# Substitutions in a minibinder against GDP-mannose pyrophosphatase

The target was GDP-mannose pyrophosphatase from a Rhodospirillaceae bacterium.

Target sequence: MSNRPVKLKARRKLFSNSKWHIGTDSIEDLKTGTTVEDYVVLEAVTPRDDKVTGCTVLPIFKDHILLLRNYRHPVDQYFWEGARGFIEPGEEPRSAALREVKEEVGLVANTYDVIPLGYCFPESSTMIARAALFAIVGLAISTEELDKNEPGLGKAQAFTFAEINRMMGAHEIEDATTCIAIDRYMRSRRIS

Starting binder sequence: SSGAVMTEAERDQLNLLLQLLRIDLEDAEENGGADEETIREIREAIAVNSKMYNESLVEAALQ

All structures and changes in binding described here were predicted, not measured.

## Q13→V/I23→F

The first design examined Q13→V/I23→F, and predicted binding was greatly diminished. In the binder's first helix, Q13 had only grazed target L146, whereas I23 had rested against target F61, K62 and H64. The variant could not be placed reliably, leaving the cause unresolved. The starting binder remained the template for further substitutions.

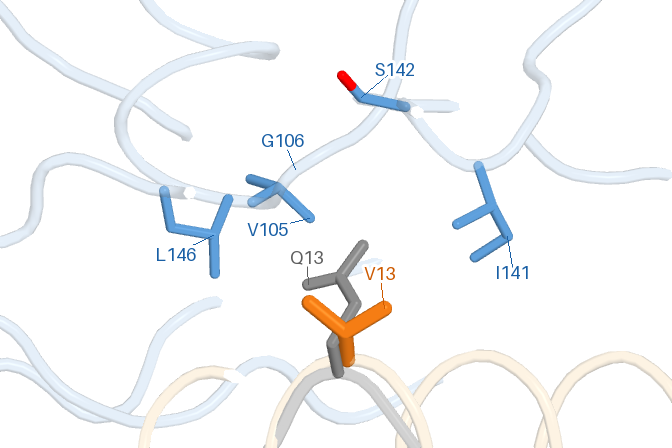
Q13→V overlaid on the earlier pose near target I141 and L146, with the old side chain gray, the new one orange and target residues blue. In every panel, a dashed line is a polar contact in that particular model; only those that persist from model to model count as bonds in the text.

## L16→I/I23→L

According to the model, L16→I/I23→L sharply decreased binding. Binder L16 had lain against target A156, two helical turns from binder I23. Both substitutions preserved size and hydrophobicity, yet no convincing complex emerged, suggesting that branching mattered at one or both positions.

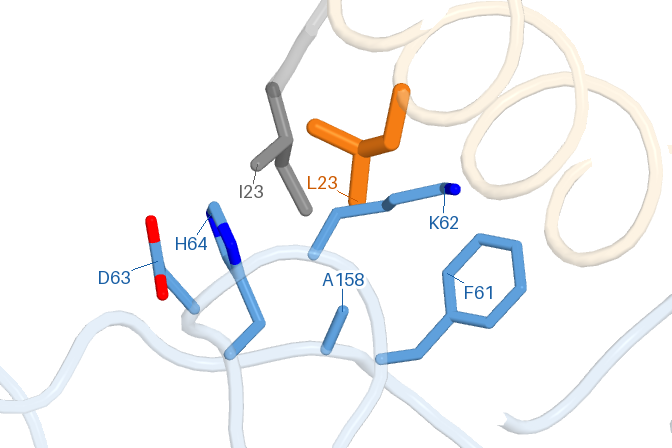
I23→L beside target F61, K62 and H64.

## L17→F/L20→G

With L17→F/L20→G, predicted binding fell far below the template's. Binder L17 had merely brushed target I141, but L20 had covered a hydrophobic patch of target F61, L66, L107 and I141. The variant's position was uncertain. Glycine probably removed that packing and loosened the helix, although phenylalanine may have contributed.

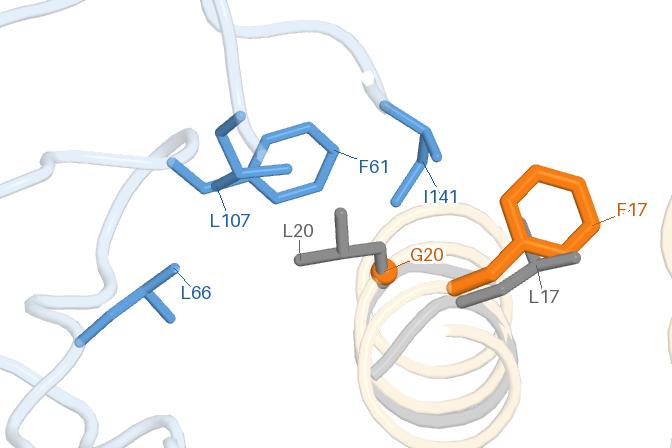
L17→F/L20→G overlaid on the earlier pose, with target F61, L66, L107 and I141.

## N15→D

The N15→D substitution helped predicted binding. Asparagine had made no lasting contact, while aspartate formed a salt bridge with target K155, so complementary charge likely explained the gain. Binder Q13 also acquired a hydrogen bond to the backbone of target V105. This design became the template.

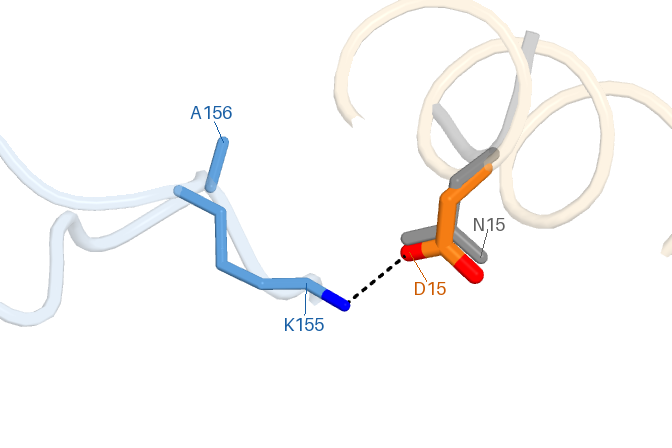
N15→D beside target K155 and A156.

## Q13→I

Next came Q13→I, which diminished modelled binding. Isoleucine packed against target L146 but could not keep glutamine's hydrogen bond to the target V105 backbone. The position apparently benefited from a hydrogen-bonding tip, and glutamine stayed.

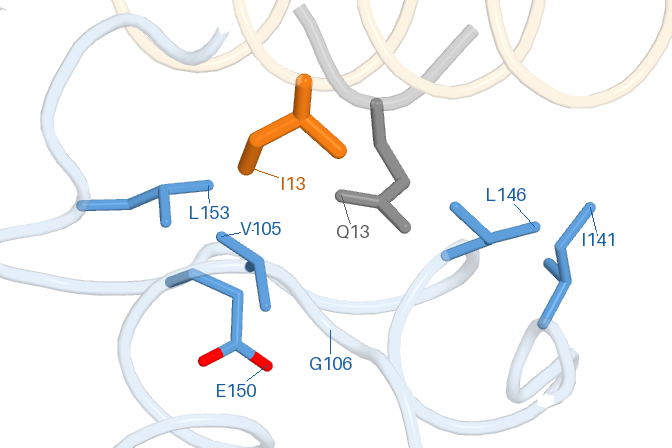
Q13→I near target V105, I141 and L146.

## I23→A/D24→E

In the model, I23→A/D24→E decreased binding. Alanine still touched target F61 and H64 but lost K62. Glutamate kept aspartate's charge but not its salt bridge to K62, and scarcely met F61, perhaps because the longer chain fitted poorly. Binder Q13 and Q19 also lost their backbone bonds to target V105 and A156, respectively, although Q19 gained contact with target Q157. Neither substitution was kept.

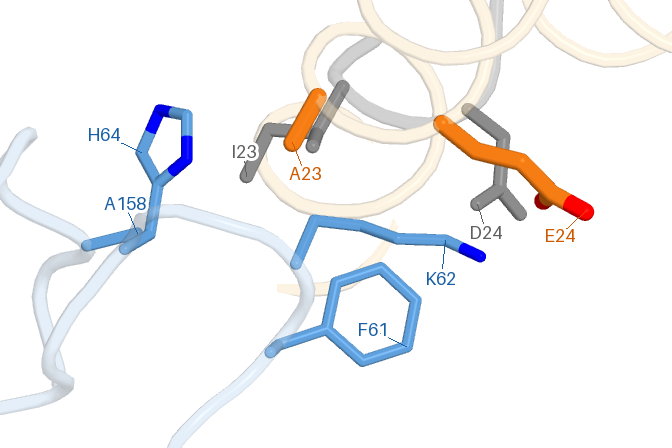
I23→A/D24→E beside target F61, K62 and H64.

## A9→R/L20→M

With A9→R/L20→M, predicted binding rose above the template's. Where alanine had lacked a stable partner, arginine hydrogen-bonded to the backbone of target E103 and K148 and leaned on L146. Methionine retained target F61, L107 and I141 but gave up L66. Binder Q13 shifted its hydrogen bond from target V105 to G106, and binder L16 traded V105 for I141.

Arginine's reach seemed a plausible explanation, but neither substitution was tested alone. Both were carried forward.

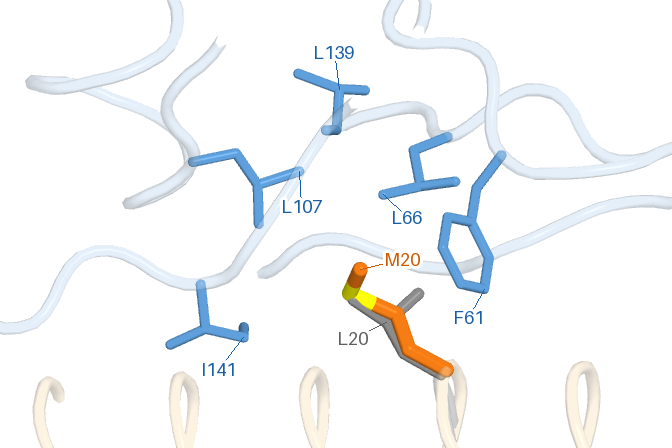
L20→M among target F61, L66, L107 and I141.

## D15→Y/Q19→V

The D15→Y/Q19→V pair badly hurt predicted binding, and no dependable pose was found. Binder D15 had paired with target K155, and Q19 had hydrogen-bonded to the strand backbone at target A156 and A158. Tyrosine lacked the charge and valine the amide, so both polar anchors were presumably lost.

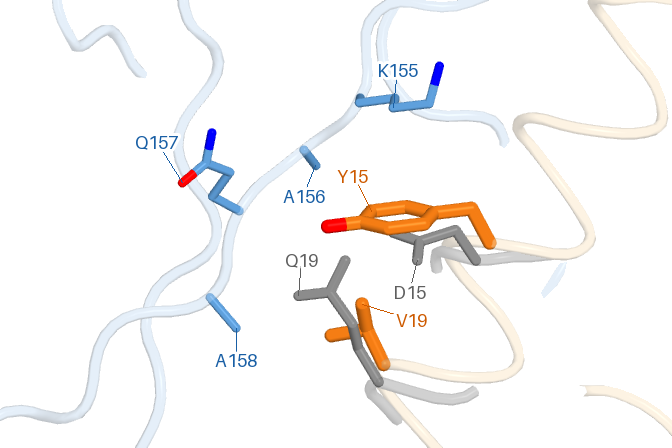
D15→Y/Q19→V beside target K155, A156 and A158.

## I23→S

When I23→S was examined, computed binding was greatly diminished, with no well-defined placement of the binder. This substitution isolated position 23: a small polar side chain apparently could not replace isoleucine against target F61, K62 and H64. Serine's weak preference for helices may have added to the cost.

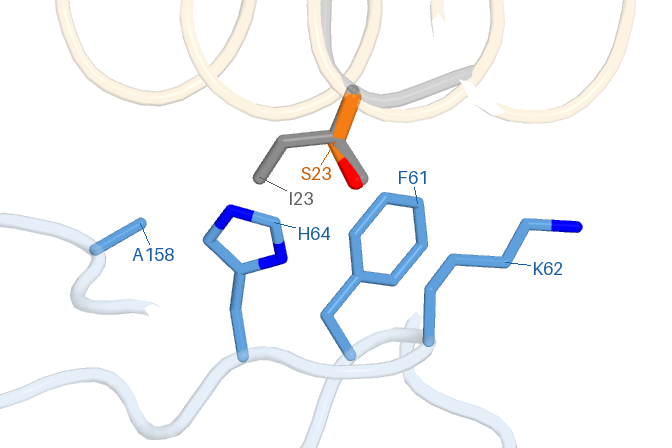
I23→S overlaid on the earlier pose, with target F61, K62 and H64.

## M6→K

According to the model, M6→K left binding essentially unaffected. Neither side chain at this binder loop position engaged the target consistently, and the template kept methionine.

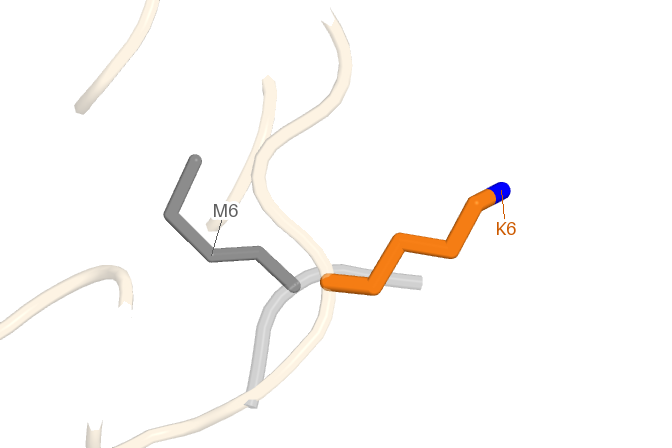
M6→K, with no target residue close enough to draw.

## Q13→K

With Q13→K, predicted binding stayed about level with the template's. Lysine exchanged the hydrogen bond to target G106 for backbone bonds to S142 and E144, and packed against I141 as well as L146. Binder R9 gained a bond to the target E104 backbone. The richer contacts did not explain the flat result, and the template was unchanged.

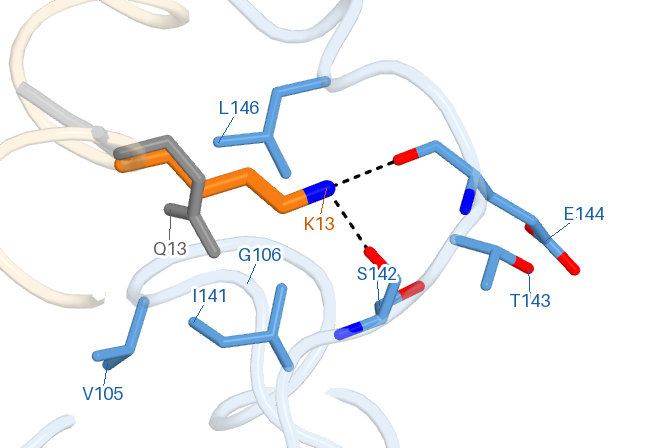
Q13→K near target G106, S142, E144 and L146.

## D12→H/Q13→K/L17→K

The D12→H/Q13→K/L17→K combination helped predicted binding. Binder H12 and K17 kept their predecessors' packing against target K155 and I141, respectively, while K13 again bonded to the backbone of target S142 and E144. Binder R9 added backbone bonds to target E104 and G154, and binder E10 met target E145, although binder L16 lost I141.

Since Q13→K alone had been neutral, the gain seemed to require at least one of its companions. Added positive charge may have suited the acidic target loop around E144 and E145. All three entered the template.

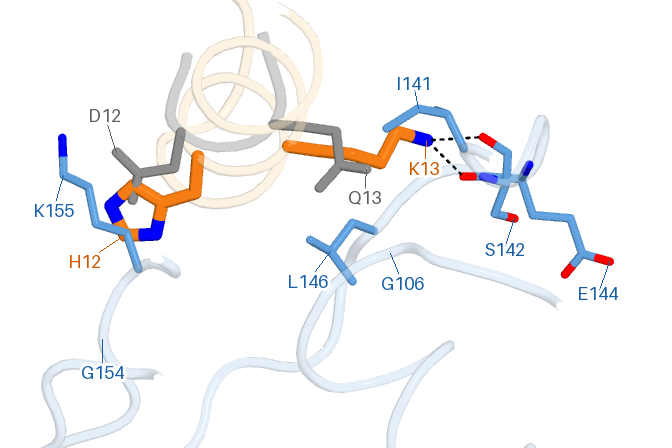
D12→H and Q13→K with target S142, E144, L146 and K155.

## V5→P/M6→K/D35→S

The next design examined V5→P/M6→K/D35→S, and modelled binding was about the same. All three positions lay in binder loops, without persistent target contact before or after. None was adopted.

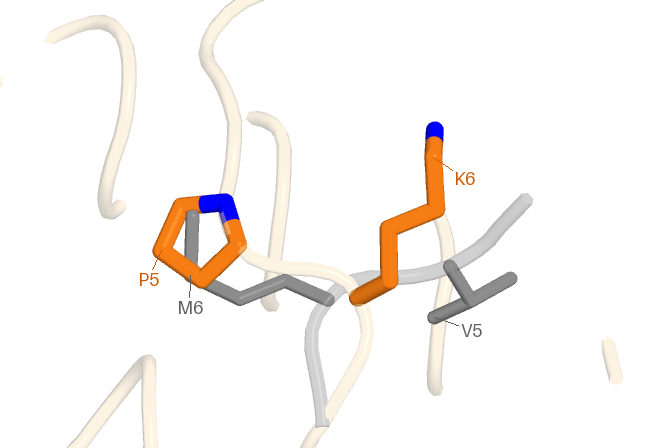
V5→P and M6→K, with the old binder overlaid on the new pose and no target residue near enough to draw.

## L16→E/Q19→E/D24→L

In the model, L16→E/Q19→E/D24→L decreased binding severely and left no credible complex. Binder L16 had nestled against target L66, L107 and A156, a poor setting for a charge. Glutamate at 19 lacked the amide donor that glutamine had offered the target strand, and leucine at 24 could not form the salt bridge to target K62. Any of these could have contributed.

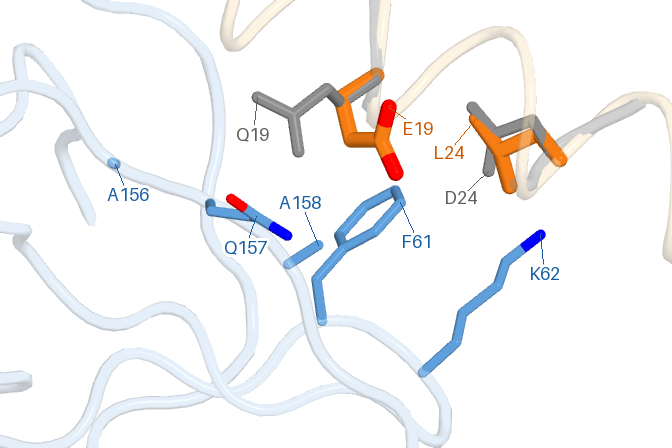
Q19→E and D24→L overlaid on the earlier pose, with target F61, K62, A156 and A158.

## E10→R/S56→A/V58→K

With E10→R/S56→A/V58→K, predicted binding dropped below the template's. Binder E10 had packed against target E145 and hydrogen-bonded to the L146 backbone, whereas arginine only skimmed L146. Neighboring binder R9 lost its bonds to target E104 and K148 and its contact with L153. Positions 56 and 58, in the binder's second helix, had no regular target contact either way, making E10→R the likely but unproven cause.

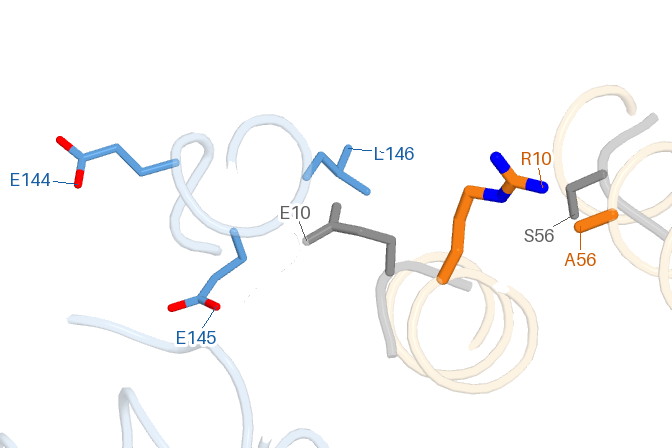
E10→R and S56→A, with target E144, E145 and L146.

## What the target wants from a binder

The best design carried A9→R/D12→H/Q13→K/N15→D/L17→K/L20→M and was predicted to bind far better than the start.

Final binder sequence: SSGAVMTERERHKLDLKLQMLRIDLEDAEENGGADEETIREIREAIAVNSKMYNESLVEAALQ

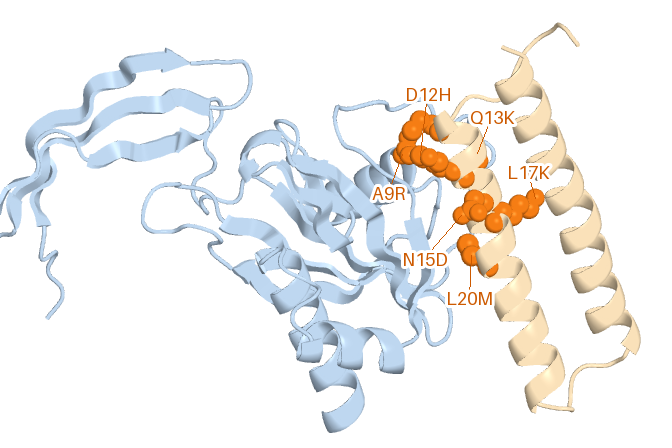
The final complex, with the target pale blue, the binder pale orange and side chains differing from the start as orange spheres.

The predictions favored an interface carried by the first helix. At its hydrophobic center, binder L16, M20 and I23 covered the target surface around F61, L66, L107 and I141. Alongside, short acidic side chains at binder 15, 24 and 27 paired with target K155 and K62. Long polar side chains (R9, E10, K13 and Q19) hydrogen-bonded to the target backbone, while H12 and K17 packed against target K155 and I141.

The clearest things to avoid were serine at binder position 23 and isoleucine at 13. Combined substitutions also argued against reshaping or charging the hydrophobic center and against replacing E10, Q19 or D24. The substitutions tried in the binder's loops offered no predicted benefit.